# Recognition of the Obg domain by a helical minibinder

The target is the Obg domain of the GTPase Obg from Elusimicrobium minutum.

Target sequence: MSFLDRVKIYVKAGKGGDGCLSFRREKFIEFGGPNGGNGGKGGDVYIKTERNLTTLLELAYNPHIEAKNGEKGGTYNKTGVGADDLTIYVPCGTIVKKDGEIIADLTEEGQSVLVAKGGRGGRGNQSFKTHSNTAPRISEIGQPGEEITLYLELKVL

Starting binder: DDERRRLMRRMRRLIRRLERRSGGGDERDQELIRVLRFYLRMLERGDTRYMHVIRRFVSRVEAAQ

Structure prediction before any mutation:
């Protein structure tokens, strides 16, 4: 059996961007109100069928698949840019397995399955503002994306 | 956008090398060419979302030659 029919891949969705810790600059005020924006979402990872592909050869050459991270939040409540999602293209007739279980049976052209969710962006200090804490000195780091191992197999038809 | 064009040129060179070596008969080389052409069309349309994946694949194919 050729490795072209079965592959093991390591998938990492993107990390969320960190939230920003910042304050407006105001004359004669040590700390103006908060203006740190949230980080962007990390990229999700999908597997999608593509009729122009006939083997799993690409994945045999490059089994480590990583989506991009979201960008950090900015000043003046600027939300960090979310990362593009990443699509792994496979032939029609690909079975996706996780932990020995089939999680997708991709038979038709253009079928898609989410396999790893990107991390949430971290909140900036603007998002922590309350009436009792009008200038919070905290922000949140971005959350990690999901990391999974998948086994892909081409069905015999 | 210079990175995209450089990657595309690199991919075209790799396709030509595989085509010469293959003579049309080696199934693995033909499959590599098919994948390279699939991604080359994506880059030709201006889609740069997957350049890091494409670049890594191209490097791996080159190293295996």
């Amino acid at each position: 059996m050729s490795f072209l029919d079965r592959v093991k891949i390591y998938v990492k969705a993107g990390k969320g961007g960190d939230g920003c810790l910042s304050f407006r600059r105001e004359k004669f005020i040590e700390f103006g109100g908060p203006n740190g924006g949230n980080g962007g979402k990390g990229g999700d990872v999908y597997i999608k069928t593509e009729r122009n592909l006939t083997t799993l050869l690409e994945l045999a050459y490059n089994p480590h698949i990583e989506a991009k991270n979201g960008e950090k939040g900015g000043t003046y409540n600027k939300t960090g840019v979310g990362a593009d999602d990443l699509t792994i293209y496979v032939p029609c007739g690909t079975i996706v397995k996780k932990d020995g279980e089939i999680i997708a049976d991709l038979t038709e052209e253009g079928q898609s399955v989410l396999v790893a969710k990107g991390g949430r962006g971290g909140r900036g200090n603007q998002s922590f503002k309350t009436h009792s804490n009008t200038a919070p000195r905290i922000s949140e780091i971005g959350q990690p994306g999901e990391e999974i191992t998948l086994y892909l197999e081409l069905k015999v038809l | 956008d210079d990175e995209r064009r450089r990657l595309m040129r690199r991919m075209r060179r790799l396709i030509r090398r595989l085509e010469r070596r293959s003579g049309g008969g080696d199934e693995r080389d033909q499959e590599l060419i098919r994948v390279l052409r699939f991604y080359l069309r994506m880059l030709e349309r201006g889609d740069t979302r997957y350049m890091h994946v494409i670049r890594r694949f191209v490097s791996r194919v080159e190293a295996a030659q």

All structures here are computed, and whether a mutation helps or harms binding is a prediction that no experiment has checked.

## Helices 2 and 3 against the target's surface

The first design changes V to M at position 53, in the binder's helix 3, and predicted affinity decreases sharply. Valine rests against L86 on a target strand, whereas the mutant cannot be placed reliably. Methionine is also hydrophobic, so its greater length is the likely problem. The starting binder remains the parent, the best design so far and the basis for the next mutation.

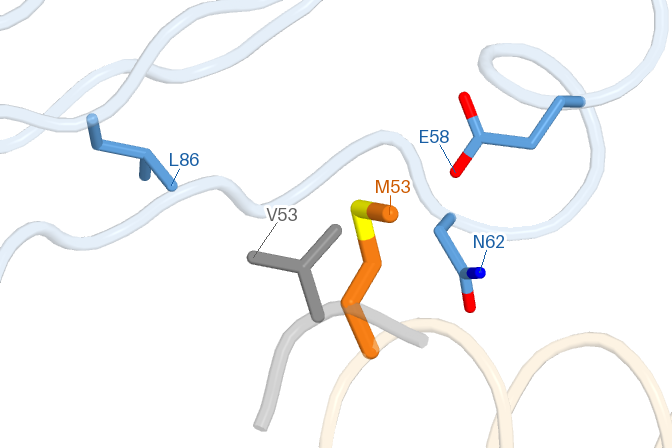
V to M at position 53 near target E58, N62 and L86, with the old side chain gray, the new one orange and target residues blue. Throughout, dashed lines are the polar contacts of just the one model drawn; only those that persist from model to model count as bonds in the text.

With V to T at position 61, also in helix 3, the modelled interface deteriorates severely. The parent's valine lies against target Y61, but the mutant's placement is uncertain. Threonine has nearly the same shape, with a hydroxyl replacing a methyl, which suggests that the aromatic ring needs a nonpolar partner here.

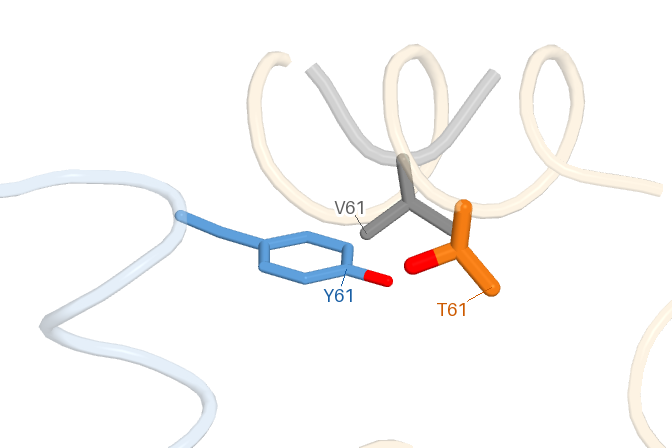
V to T at position 61, beside target Y61.

Changing M to F at position 42, in helix 2, makes the modelled interaction much weaker. Both side chains touch target Y89, but binder H52 loses its hydrogen bond to the backbone of target E66. A rigid ring may fit less easily than flexible methionine, disturbing distant contacts.

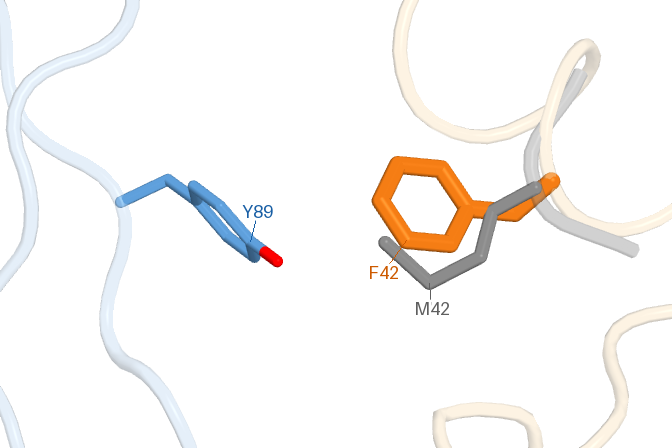
M to F at position 42, beside target Y89.

E to D at position 31, in helix 2, leaves predicted affinity essentially unchanged. The shorter side chain keeps both the negative charge and the contact with target T55. With nothing gained, the parent keeps glutamate.

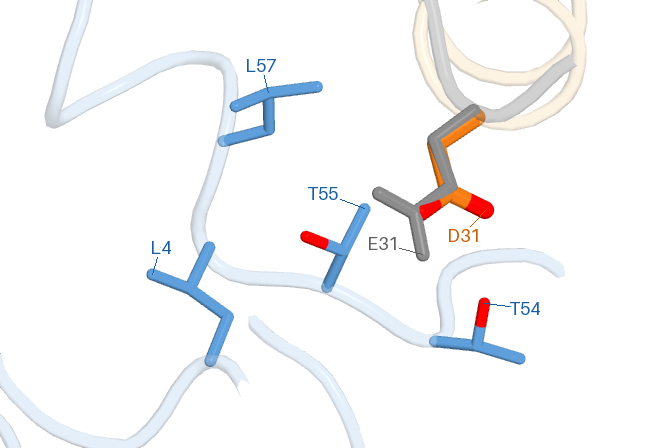
E to D at position 31, with target L4, T54, T55 and L57.

Next door, L to V at position 32 brings a large decrease in predicted affinity. Leucine meets L57 and Y61 on the target's helix, and without it no dependable binding mode emerges. Valine is probably too short to cover this hydrophobic pair, and is also less favorable in a helix.

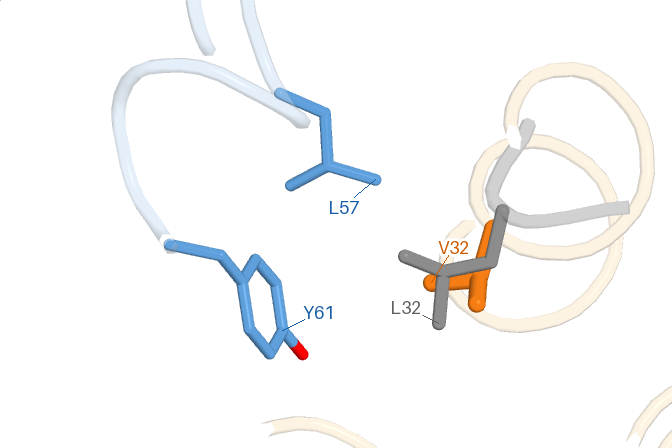
L to V at position 32, facing target L57 and Y61.

## Around target Y61 and Y89

When the mutation is R to H at position 28, in helix 2, the modelled interface improves. Arginine touches target F3; histidine instead settles against target L57 and Y61 and forms a hydrogen bond with Y61. Its compact, polar ring seems to suit a tyrosine, which offers both a flat face and a hydroxyl. This design becomes the parent.

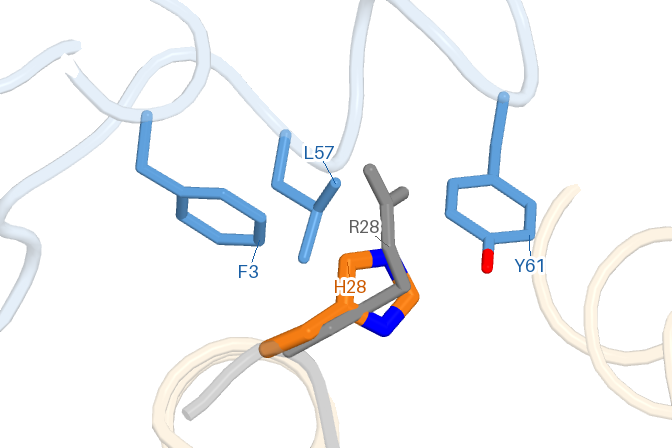
R to H at position 28, with target F3, L57 and Y61.

On this parent, V to A at position 61 makes the modelled interaction far weaker, and the binder has no reliable placement. Alanine is nonpolar and favors helices, but probably offers target Y61 too little surface.

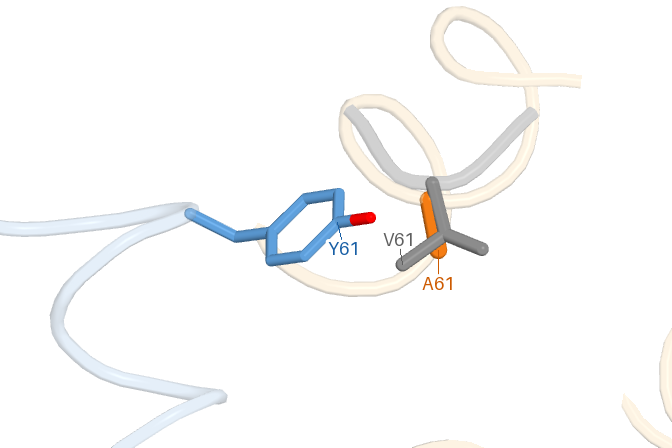
V to A at position 61 beside target Y61, with the variant overlaid on the parent's pose.

Predicted affinity decreases steeply with F to Y at position 38, in helix 2. Phenylalanine sits among target E50, L53 and Y89, while the mutant yields no trustworthy complex. The added hydroxyl may lack room, or may be shielded from water without finding a partner.

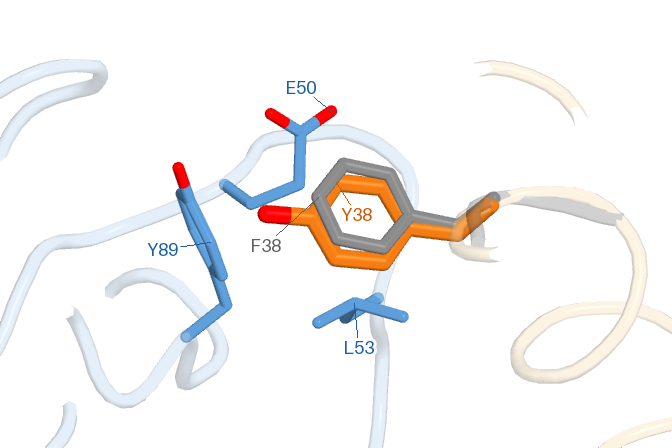
F to Y at position 38 among target E50, L53 and Y89, with the variant overlaid on the parent's pose.

For V to G at position 61, the modelled interface deteriorates greatly, again leaving the pose uncertain. Glycine has no side chain to offer target Y61 and tends to loosen helices. Together with threonine and alanine, it suggests that this site needs both bulk and nonpolar character.

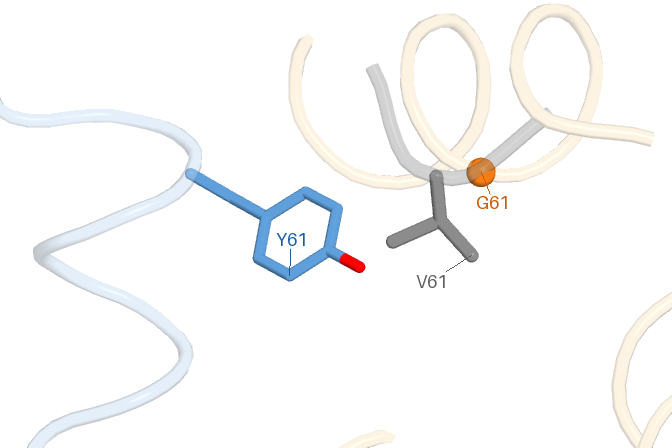
V to G at position 61 beside target Y61, with the variant overlaid on the parent's pose.

R to L at position 60, in helix 3, has no appreciable effect on predicted affinity. Arginine touches target Y61 and hydrogen-bonds to its backbone; leucine gives up the bond but touches target Y61 and N62. The added contact may offset the loss, or the bond may be worth little. The parent retains arginine.

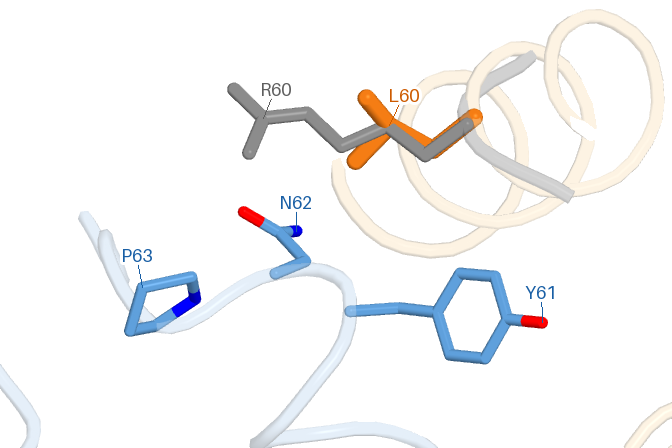
R to L at position 60, with target Y61, N62 and P63.

The design with E to W at position 31 shows a much weaker modelled interaction. In the current parent, glutamate touches target F3 and T55 and hydrogen-bonds to target T54 and T55. Tryptophan lies instead against target E50, L53 and Y89 in a shifted pose, and binder H28 loses its hold on target L57 and Y61. The large ring apparently cannot fit the threonine site that accepts either acidic residue.

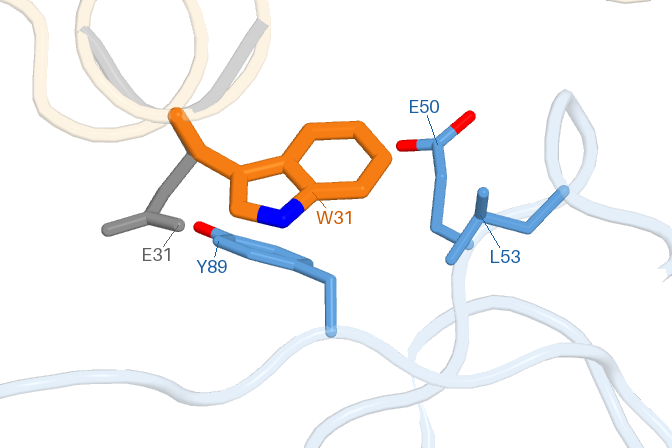
E to W at position 31 near target E50, L53 and Y89, with the parent overlaid on the new pose.

With H to F at position 28, predicted affinity decreases. Phenylalanine keeps the contacts with target L57 and Y61 and adds target F3, but cannot form the hydrogen bond to Y61. Arginine also lacks that bond, so it plausibly underlies the advantage of histidine, which stays.

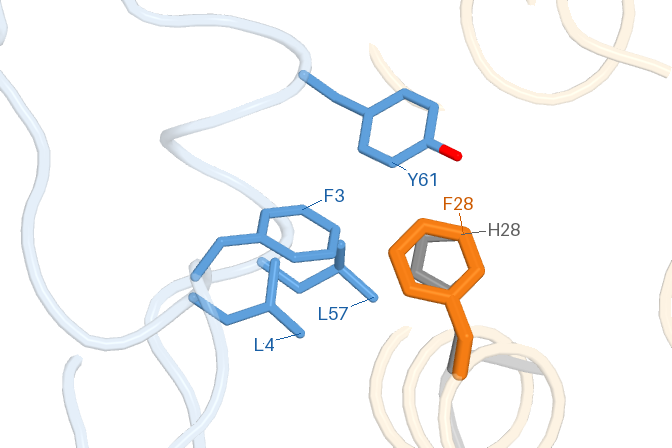
H to F at position 28, with target F3, L4, L57 and Y61.

## The target strand from L86 to Y89

Mutating Y to N at position 50, in the loop between binder helices 2 and 3, makes the modelled interaction stronger. Tyrosine spreads over target L86, T87 and Y89 and hydrogen-bonds to T87. Asparagine keeps the L86 contact and bonds to the T87 backbone, while binder Y39 gains a contact with target Y89. An amide is a natural partner for a strand's backbone, and removing the ring may let helix 2 sit closer. This design is the new parent.

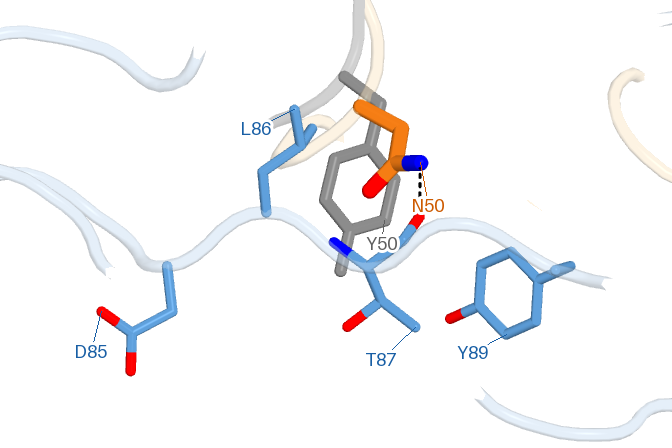
Y to N at position 50, along target D85, L86, T87 and Y89.

Y to N at position 39, in helix 2, causes a large decrease in predicted affinity. Tyrosine bridges target E58 and Y89, with a hydrogen bond to E58. Asparagine touches target L57 instead, and the binder adopts a different pose. The short amide probably cannot span a gap that helps set the binder's orientation.

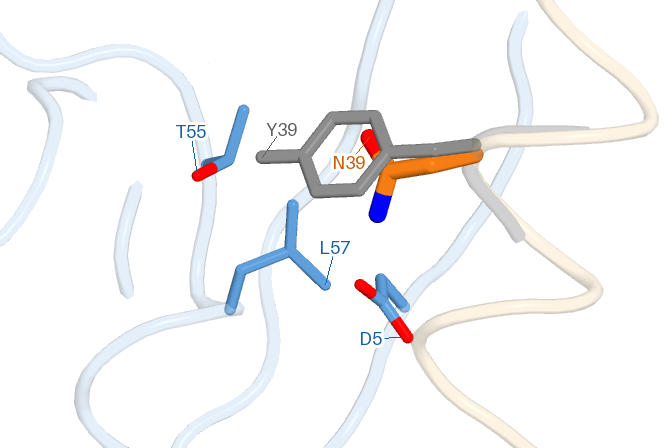
Y to N at position 39 near target D5, T55 and L57, with the parent overlaid on the new pose.

M to F at position 42 returns on the current parent, and the modelled interface deteriorates, though less severely than before. Either residue touches target Y89, so the contacts do not explain the loss. Methionine is favored in both backgrounds.

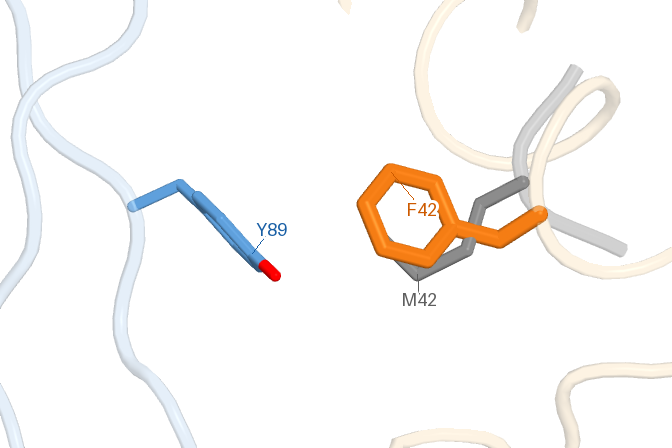
M to F at position 42 in the N50 parent, beside target Y89.

After N to Q at position 50, predicted affinity holds about level. Glutamine trades contact with target L86 for contact with target T87 and preserves the hydrogen bond to the T87 backbone. That shared bond suggests the amide matters more than its exact reach. Asparagine stays in the parent.

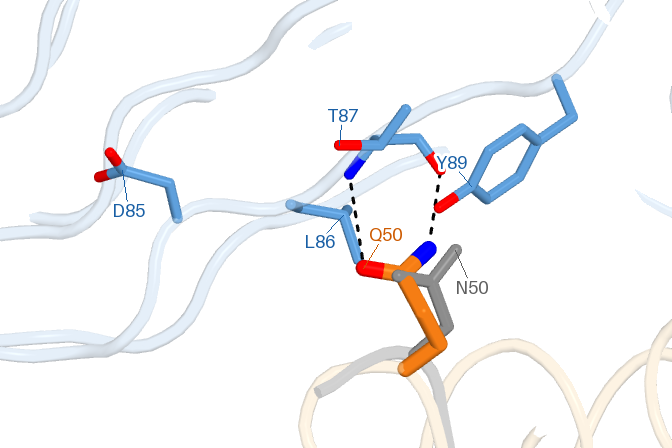
N to Q at position 50, along target D85, L86, T87 and Y89.

## The polar contacts of helix 3 and the face of helix 2

R to N at position 56, in helix 3, leaves the modelled interaction about as strong as before. Arginine hydrogen-bonds to target N62 and the backbone of target H64, whereas asparagine only grazes N62. These bonds seem to add little, perhaps because water competes for the same groups. The mutation is not carried forward.

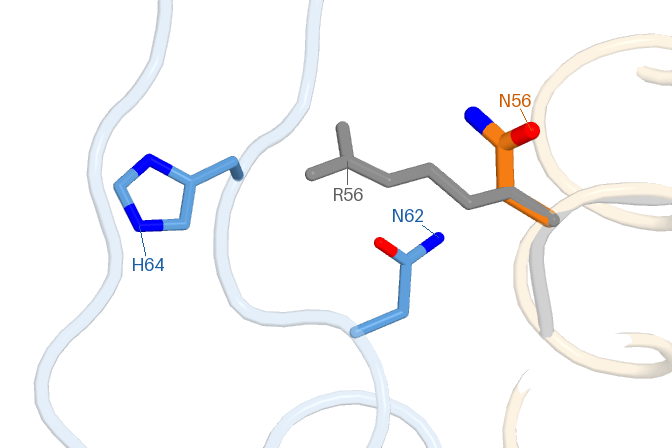
R to N at position 56, with target N62 and H64.

The modelled interface is little changed by R to N at position 60. In this parent, arginine leans on target Y61 and N62; asparagine instead hydrogen-bonds to the backbone of Y61. The position thus appears to accept charged, nonpolar and neutral polar side chains alike, and arginine remains.

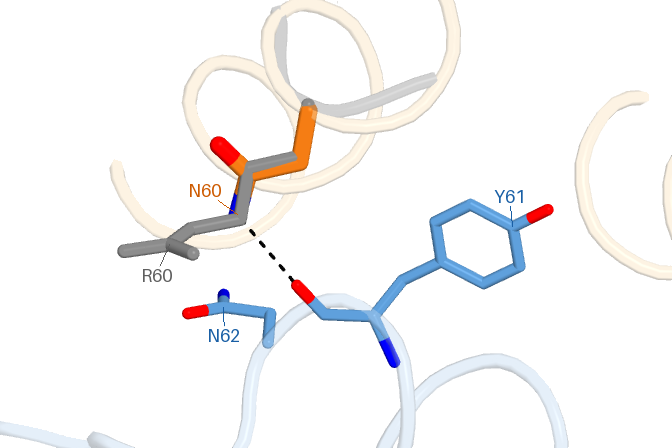
R to N at position 60, with target Y61 and N62.

With F to Q at position 38, predicted affinity decreases dramatically, and the binder cannot be positioned with confidence. Glutamine replaces the ring that meets target E50, L53 and Y89 with a flexible, polar chain. As tyrosine also fares badly, the site seems to require a wholly nonpolar side chain.

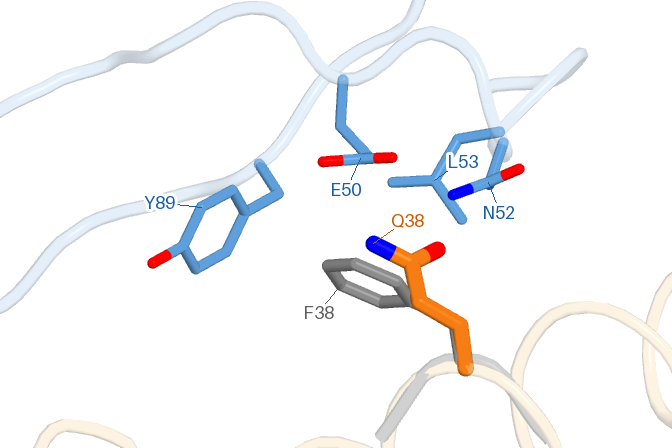
F to Q at position 38 among target E50, N52, L53 and Y89, with the variant overlaid on the parent's pose.

## What the target asks of a binder

The best design combines R to H at position 28 with Y to N at position 50. Its interface is modelled with confidence, and its predicted affinity is far higher than that of the starting binder.

Final binder: DDERRRLMRRMRRLIRRLERRSGGGDEHDQELIRVLRFYLRMLERGDTRNMHVIRRFVSRVEAAQ

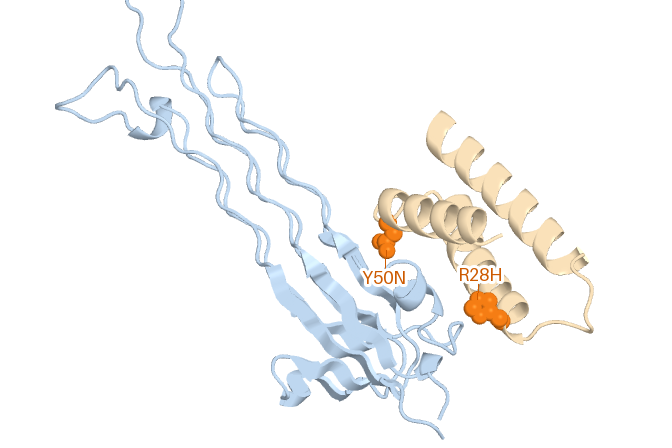
The final complex, with the target pale blue, the binder pale orange and the side chains that differ from the start as orange spheres.

The predictions favor closely fitted nonpolar side chains at the heart of the interface: binder L32 and V61 at the target's L57 and Y61 patch, binder F38 and M42 around target Y89, and binder V53 against target L86. They disfavor smaller residues at 32 and 61, polar groups at 38 and 61, a longer chain at 53 and a phenyl ring at 42.

Among polar contacts, they favor a hydrogen-bonding ring at binder position 28 for target Y61, a tyrosine at 39 reaching target E58 and Y89, and an amide at 50 for the backbone of target T87. Binder position 31 takes either acidic residue beside target T55, but tryptophan there displaces the modelled pose. Binder positions 56 and 60 tolerate the substitutions tried, so the predictions give their hydrogen bonds lower priority than the fit of the nonpolar core.